The target was an RNA polymerase sigma-70 region 4 domain-containing protein from Micrococcales.

Target sequence: MSTIDSPTMEELRRLRSRRSVTDLSYQRVLRALAGEMTQSEIAAQLHVTQSAVSQALKTARNVEEVRPGFSGASPYEIAQRYAAGELDRERALDELVRWPYDAIARSDGYDALIVDEPATHTLEEVVRAYREGLIDQDMYVAVGRALRSSSA

Starting minibinder: MSKRELYQIVLRDFIKILSKDDDSPEELYELMVKLLEKAIEKDPENKEYYEKVLEFVESKYKEFKEKYGDEATAEDFYTYAFIYIADIADEL

The predicted pose of the binder on its target:
Amino acid sequence: MSTIDSPTMEELRRLRSRRSVTDLSYQRVLRALAGEMTQSEIAAQLHVTQSAVSQALKTARNVEEVRPGFSGASPYEIAQRYAAGELDRERALDELVRWPYDAIARSDGYDALIVDEPATHTLEEVVRAYREGLIDQDMYVAVGRALRSSSA
Amino acid sequence: MSKRELYQIVLRDFIKILSKDDDSPEELYELMVKLLEKAIEKDPENKEYYEKVLEFVESKYKEFKEKYGDEATAEDFYTYAFIYIADIADEL
Repeated sequence: MSTIDSPTMEELRRLRSRRSVTDLSYQRVLRALAGEMTQSEIAAQLHVTQSAVSQALKTARNVEEVRPGFSGASPYEIAQRYAAGELDRERALDELVRWPYDAIARSDGYDALIVDEPATHTLEEVVRAYREGLIDQDMYVAVGRALRSSSA
Repeated sequence: MSKRELYQIVLRDFIKILSKDDDSPEELYELMVKLLEKAIEKDPENKEYYEKVLEFVESKYKEFKEKYGDEATAEDFYTYAFIYIADIADEL
């Protein structure tokens, strides 16, 4: 109703984020149900073919589970859920600050290019979220300050 | 190594430097420079990239000093640098 009057880029960005996180949520629910029901039973209740359910499960196979205590599987997903309107600012900031980033060792400048153990969800995701406009500068700085304190 | 991969390594290294809580802005800046000089030594194949990052960081430190003066705290520098290291991905 109100959206036919004057669409905005802010609305489009929110909707894009909402589409993304809704797809993740759907895939996780589908995968969980597939652990308790047959694909034919799911298909019957959705009024789709079993083949369609099978294909959707193939797509869902690599979707990471939501981390216990958080609204997403990654700092980037948390930022997406904030941009989508699912989280208010206080919750999004709290979750991004509490995310268990790897401890940041202090550097003396001689450890350039040292390859650390691979980490799946790192501070780079917060940088990406900021660069993409999912979080504002004040939130970005607040996460960085919290990370600085926790590495001490 | 791709430009994105180089940026991710450099970003991680800068965050390690910026996490020092007792150093002055000048000391933190000097560690960022030293890190890039060491990166050039260890990975000369990507020297041009590291030199561009170095020029960017030097320019940003000059801007910081002009804006905040000699009384600036490490927290002031951290805040300023944390913002501009995100820009490296788009600028370089």

All structures were predicted, and every binding outcome was computed from them rather than measured.

The first variant, p.Ala86Ser, altered a helix 4 residue of the binder that packed against target Tyr130 and Tyr140. The substitution was predicted to hurt binding severely, and the starting design remained the template. The variant had no reliable bound position. A hydroxyl is costly to bury without a hydrogen-bonding partner, so the space between these rings probably suited a methyl group better.

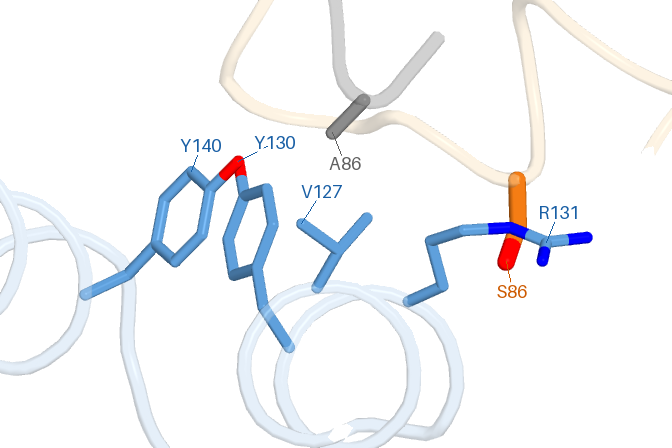
The p.Ala86Ser variant is overlaid on the template's pose near target Tyr130 and Tyr140, with the old side chain gray, the new one orange and target residues blue. Dashes in these pictures mark polar contacts in a single prediction; some don't hold up in repeat predictions, and the text doesn't count them.

In p.Leu18Tyr + p.Ala39Pro, the original helix 1 leucine hydrogen-bonded through its backbone to target Arg148, and the helix 2 alanine rested on target Leu113. The binder ended up with far worse predicted binding and no dependable docking. Proline may have disrupted helix 2, or tyrosine may have crowded its surroundings.

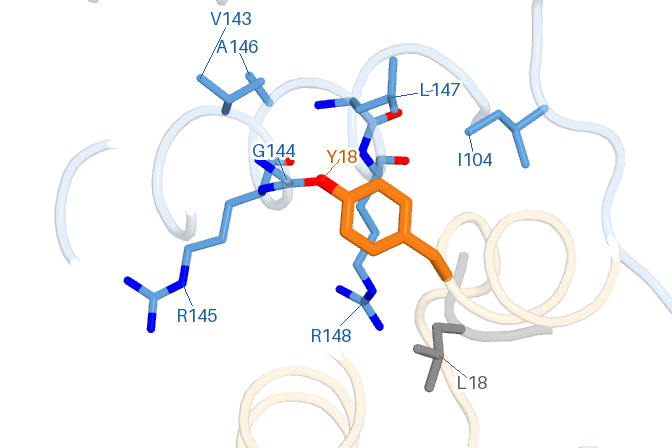
The p.Leu18Tyr substitution is overlaid on the template's pose near target Ile104 and Arg148.

The variant p.Tyr7Arg + p.Phe82Leu replaced a helix 1 tyrosine that grazed target Val127 and a helix 4 phenylalanine that packed on target Leu123, Tyr140 and Gly144. In the model, the pair left the binder worse at binding. Arg7 made no steady contact, and Leu82 kept only its packing and backbone hydrogen bond with target Tyr140. Binder Gln8 and Leu11 also lost their packing on target Glu124. The cost could not be assigned to either substitution alone.

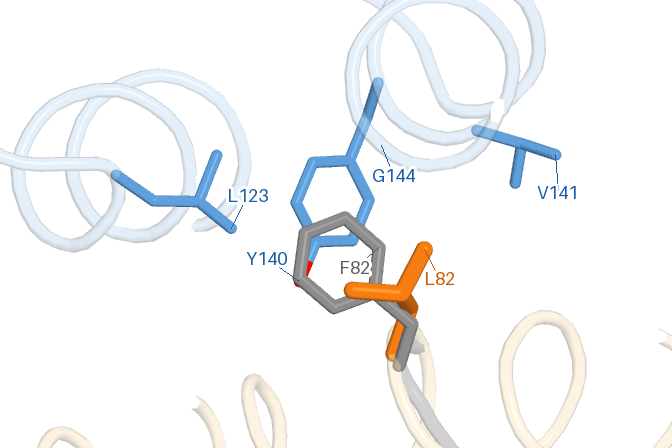
The p.Phe82Leu substitution is shown with target Leu123, Tyr140 and Gly144.

With p.Tyr7Met, the tyrosine that brushed target Val127 was changed alone. This seemed to hurt predicted binding greatly, leaving no credible complex. So light a contact did not explain the loss, although the ring may have supported the binder's own fold.

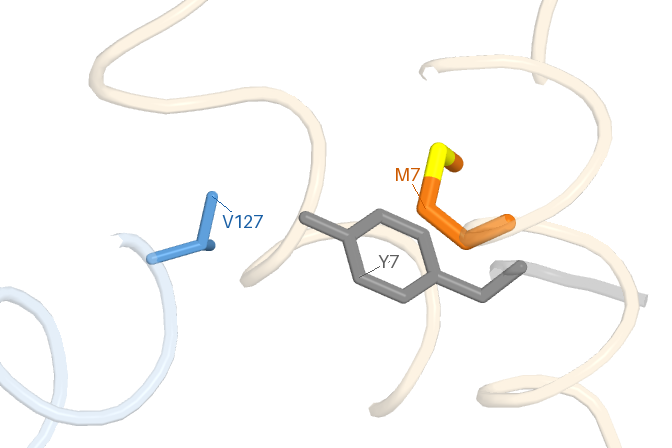
The p.Tyr7Met substitution is overlaid on the template's pose beside target Val127.

Next came p.Leu11Asp + p.Ala39Asn. Binder Leu11, in helix 1, lay against target Glu124 and Val127, and binder Ala39 against target Leu113. Predicted binding ended up far worse, and the binder could not be placed with confidence. Both substitutions put polar groups at nonpolar contacts, and the aspartate may also have been repelled by target Glu124.

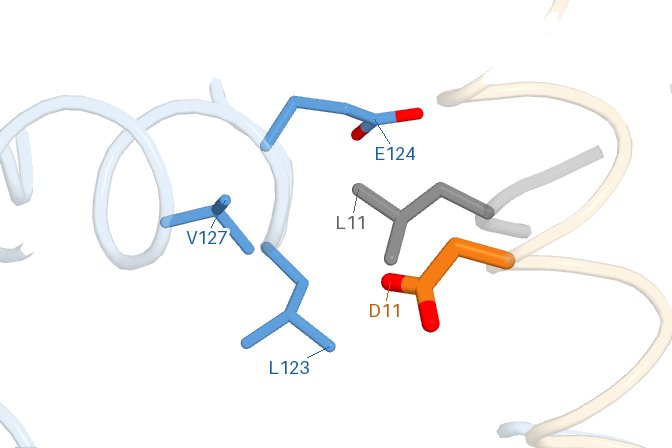
The p.Leu11Asp substitution is overlaid on the template's pose near target Glu124 and Val127.

The variant p.Leu11Ile + p.Glu75Gln changed the same leucine and a helix 4 glutamate that formed a salt bridge with target Arg145. In the model, the binder became far worse at binding and had no trustworthy docking. Glutamine lacks the charge for that bridge, and isoleucine branches closer to the backbone than leucine, so either change could have mattered.

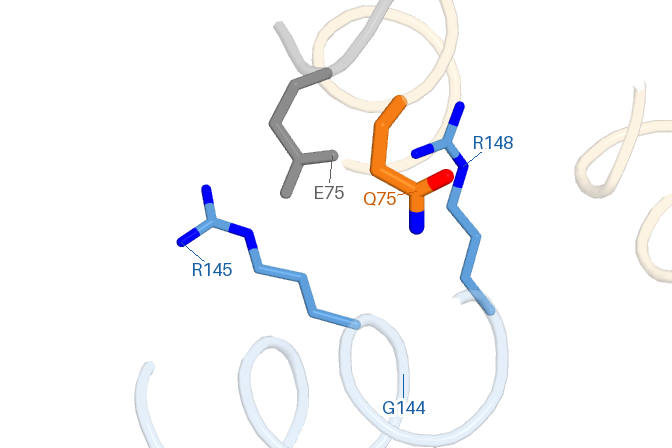
The p.Glu75Gln substitution is overlaid on the template's pose near target Arg145 and Arg148.

The substitution p.Ala89Tyr enlarged a helix 4 residue that packed on target Arg131. It was predicted to help binding, and this variant became the template. Tyr89 still lay on that arginine, now joined by binder Tyr7, while binder Ile15 gained packing on target Glu124 and binder Phe82 on target Val127. An aromatic face can cover much more of an arginine than a methyl can. This probably outweighed the loss of binder Asp90's salt bridge to target Arg131 and of binder Gln8's packing on target Glu124.

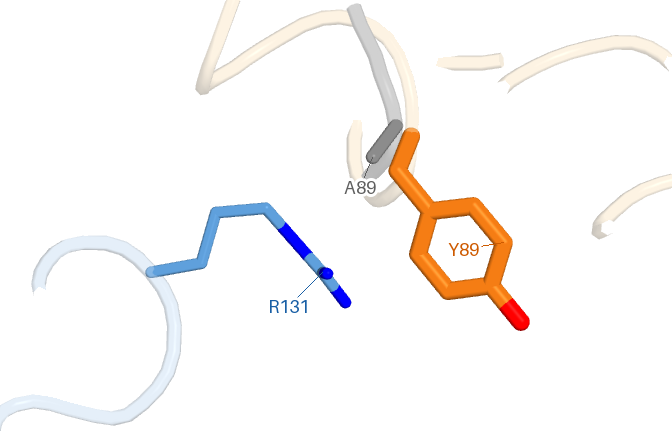
The p.Ala89Tyr substitution is shown with target Arg131.

In p.Lys34Asp + p.Thr79Trp, the helix 2 lysine had rested on target Tyr110, and the helix 4 threonine had packed on target Val141 and hydrogen-bonded to target Arg145. The binder ended up far worse in predicted binding. Asp34 had no steady contact, while Trp79 spread over target Val141, Gly144 and Arg145 without the hydrogen bond. Binder Arg4 also approached the like-charged target Arg128. The wider coverage apparently did not repay these costs, or the bulky ring itself fitted poorly.

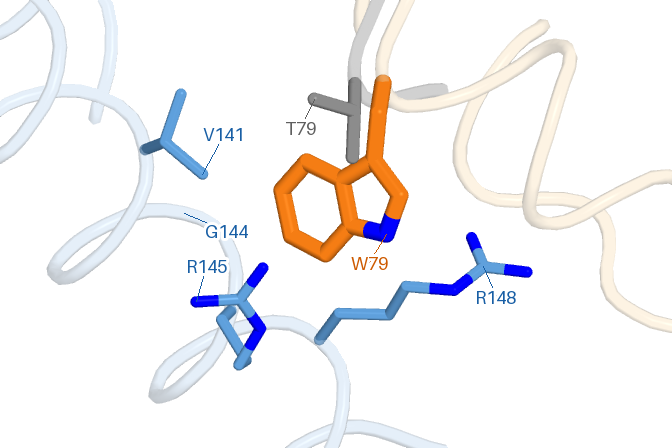
The p.Thr79Trp substitution is shown with target Val141, Gly144 and Arg145.

The variant p.Leu18Pro + p.Lys42Ile altered residues in helices 1 and 2 that now only skimmed target Arg148 and Ala112, respectively. In the model, it bound far worse and found no convincing position. These faint contacts explained little, but proline lacks a backbone amide hydrogen and may have distorted helix 1.

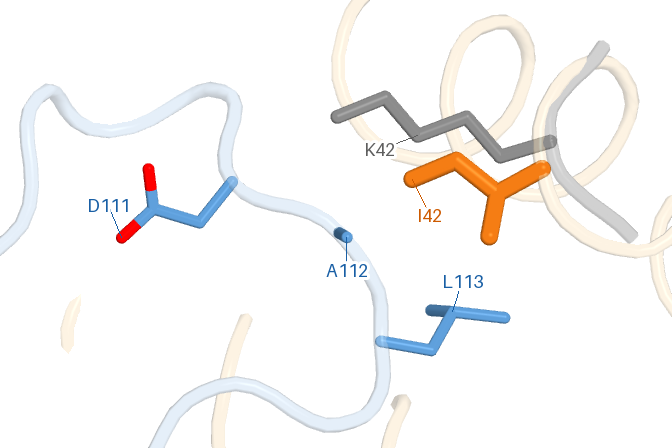
The p.Lys42Ile substitution is overlaid on the template's pose near target Ala112 and Leu113.

Neighbors in helix 1 changed in p.Ile15Leu + p.Lys16Arg. Binder Ile15 packed on target Leu123 and Glu124, while binder Lys16 packed on target Ile104 and formed a salt bridge with target Asp116. The pair seemed to help predicted binding and was carried into the template. Leu15 kept the old contacts and reached target Ile104 and Val127, and binder Arg12 gained a salt bridge with target Glu124. Arg16 gave up the lysine's contacts and sat near the like-charged target Arg106. Leucine's fuller fit to the nonpolar patch was the likelier benefit, though neither substitution was tested alone.

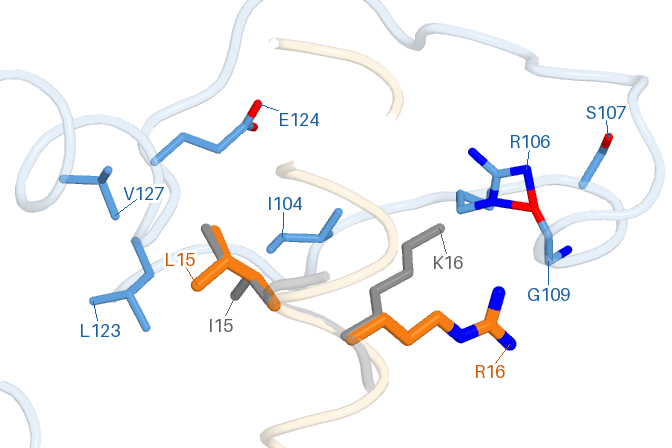
The substitutions p.Ile15Leu + p.Lys16Arg are shown with target Ile104, Arg106, Leu123, Glu124 and Val127.

The variant p.Asp13Gln + p.Asp22Ala removed a helix 1 aspartate that grazed target Gly109 and Ile114 and a loop aspartate with no steady contact. The binder ended up with about the same predicted binding, so the template stood. Gln13 brushed target Ala105 and Gly109, and Ala22 stayed clear, suggesting that both positions were peripheral.

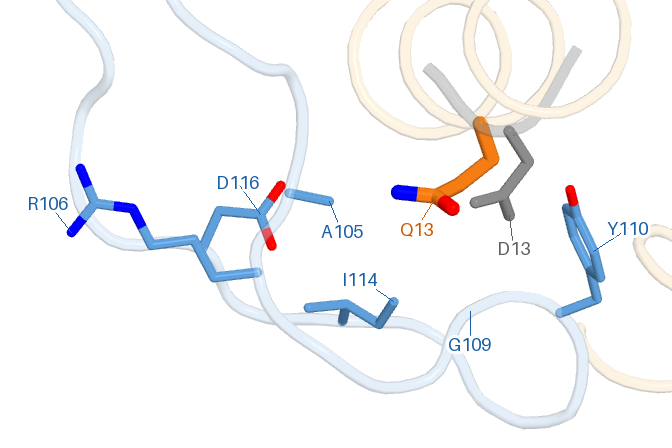
The p.Asp13Gln substitution is shown with target Ala105, Gly109 and Ile114.

In p.Asp13Gln + p.Ser19Gln, the same helix 1 aspartate changed along with a serine in that helix that had no lasting target contact. The modelled binder was essentially no better or worse. Gln13 skimmed target Ala105 and Ser107, and Gln19 skimmed target Leu123 and Ser151, probably too lightly to matter.

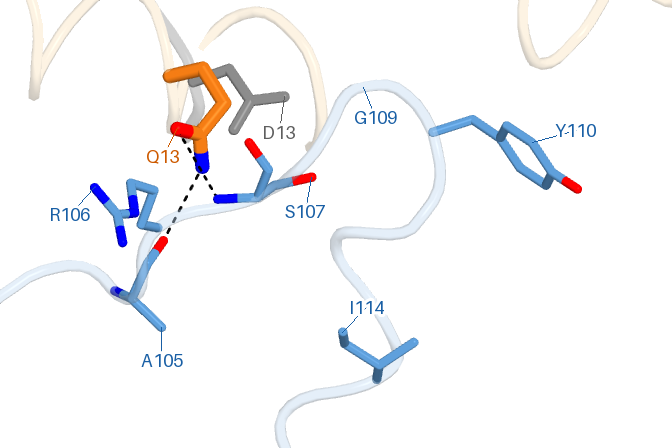
The p.Asp13Gln substitution is shown with target Ala105, Ser107 and Gly109.

The substitution p.Asp21Pro changed a loop residue in faint contact with target Arg148, Ser151 and Ala152. It seemed not to matter for predicted binding. Pro21 brushed target Arg106 and Arg148; binder Glu75 gained a salt bridge to target Arg148, while binder Ala86 lost its packing on target Tyr140. The loop probably accommodated proline more easily than a helix would.

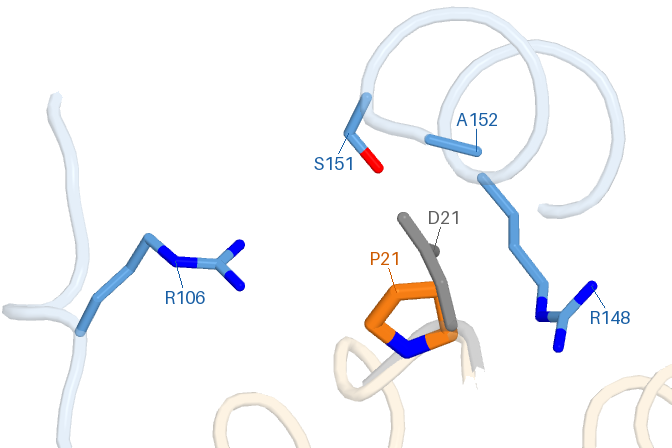
The p.Asp21Pro substitution is shown with target Arg106, Arg148, Ser151 and Ala152.

In p.Ile9Glu + p.Asp13Met, both in helix 1, the isoleucine had packed on target Ile114, and the aspartate had grazed that residue and target Gly109. Predicted binding ended up about as before. The binder shifted, Glu9 hydrogen-bonded to target Ser107, and Met13 made no steady contact. A polar interaction may have compensated for the lost nonpolar one.

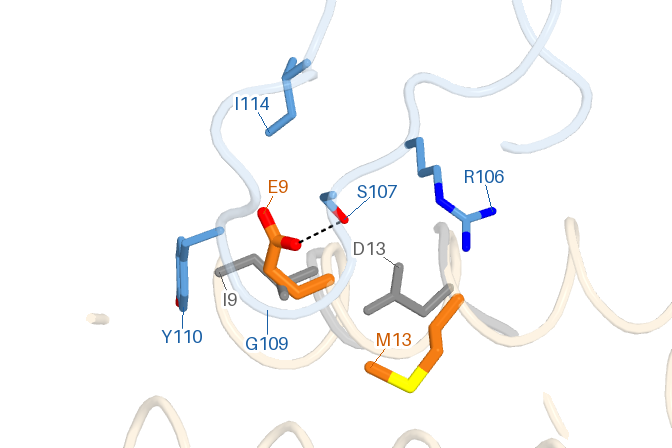
The substitutions p.Ile9Glu + p.Asp13Met are shown with target Ser107, Gly109 and Ile114.

Tested alone, p.Ser19Gln lengthened the helix 1 serine that stood clear of the target. In the model, binding was little changed. Gln19 just reached target Ile104 and Leu123, presumably burying little surface.

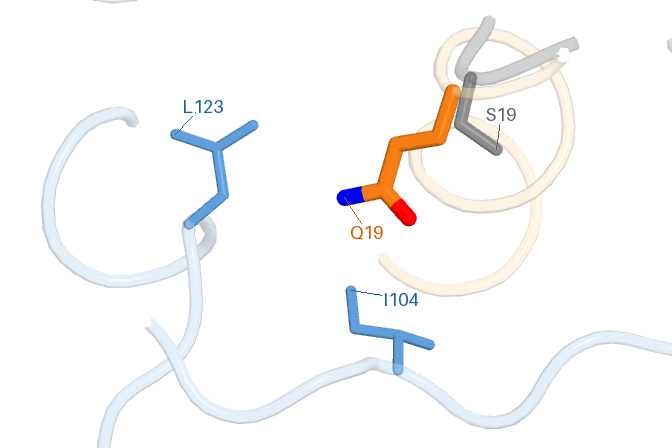
The p.Ser19Gln substitution is shown with target Ile104 and Leu123.

The single substitution p.Asp13Gln revisited the light contact with target Gly109 and Ile114. It made no clear difference to predicted binding. Gln13 now packed on target Ala112, and its changing partners across variants suggested that it had no fixed niche.

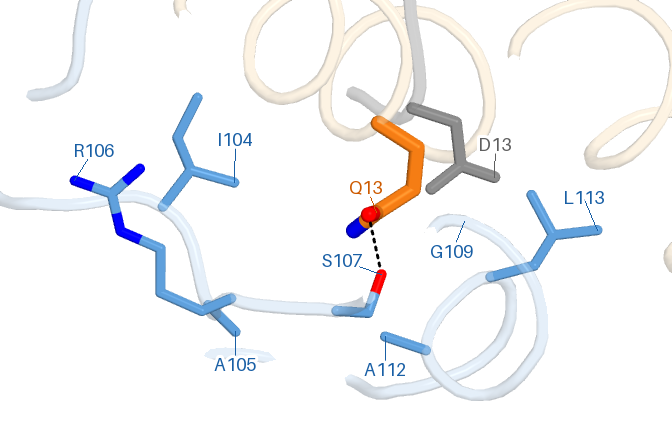
The p.Asp13Gln substitution is shown with target Gly109, Ala112 and Leu113.

The variant p.Gln8Arg + p.Phe82Leu replaced a helix 1 glutamine that grazed target Glu124 and the phenylalanine lying on target Leu123, Tyr140 and Gly144. The binder ended up predicted to bind about as well as the template, which was retained. Arg8 only brushed the glutamate, and Leu82 again kept just its contacts with target Tyr140. The ring was thus dispensable here, so the earlier loss with Leu82 may have come from p.Tyr7Arg or from the different template.

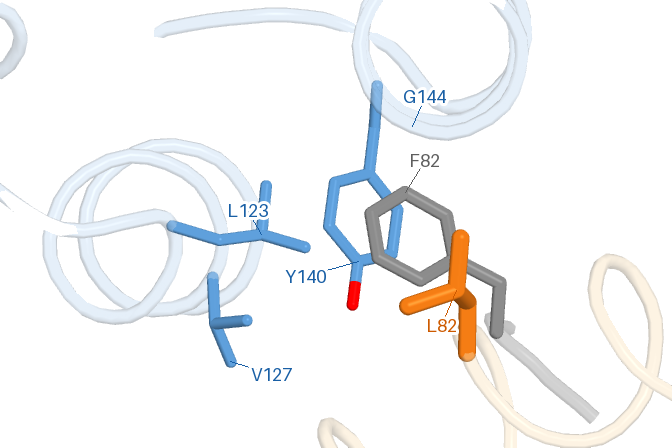
The p.Phe82Leu substitution is shown with target Leu123, Val127, Tyr140 and Gly144.

The best design overall carried p.Ile15Leu + p.Lys16Arg + p.Ala89Tyr. It was predicted to bind far better than the starting design, with a confidently modelled interface.

Final sequence: MSKRELYQIVLRDFLRILSKDDDSPEELYELMVKLLEKAIEKDPENKEYYEKVLEFVESKYKEFKEKYGDEATAEDFYTYAFIYIADIYDEL

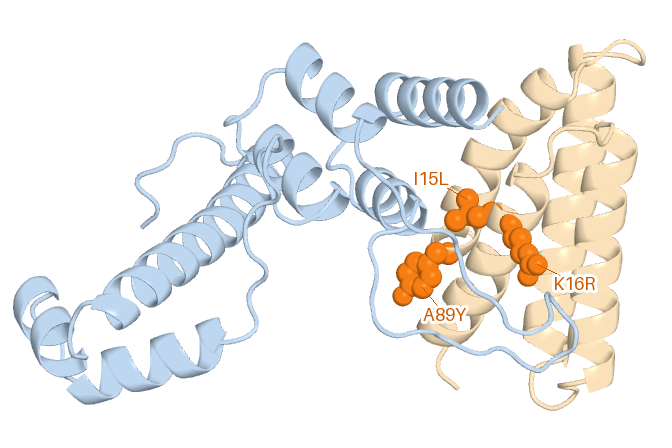
The final complex is shown with the target pale blue, the binder pale orange and the side chains that differ from the start as orange spheres.

For this target, the predictions favored an interface carried by binder helices 1 and 4. In helix 1, they favored leucines at binder positions 11 and 15 over the patch formed by target Ile104, Leu123, Glu124 and Val127, with binder Arg12 pairing with target Glu124 and binder Tyr7 retained. In helix 4, the clearest preferences were an aromatic side chain at position 89 against target Arg131 and a small nonpolar one at position 86 beside target Tyr130 and Tyr140. Between the ends of that helix, binder Tyr78, Thr79, Phe82 and Ile83 covered the target surface from Gln137 to Arg148, while binder Glu75 supplied a negative charge for target Arg145.

Binder positions 8, 9, 13, 19, 21 and 22 tolerated the replacements tried on the improved template, without predicted gain. The predictions argued against serine at binder position 86 and against replacing binder Tyr7. Less certainly, because the changes came in pairs, they also disfavored proline within the helices, polar residues at positions 11 and 39, tryptophan at 79, an acidic residue at 34 and loss of the charge at 75.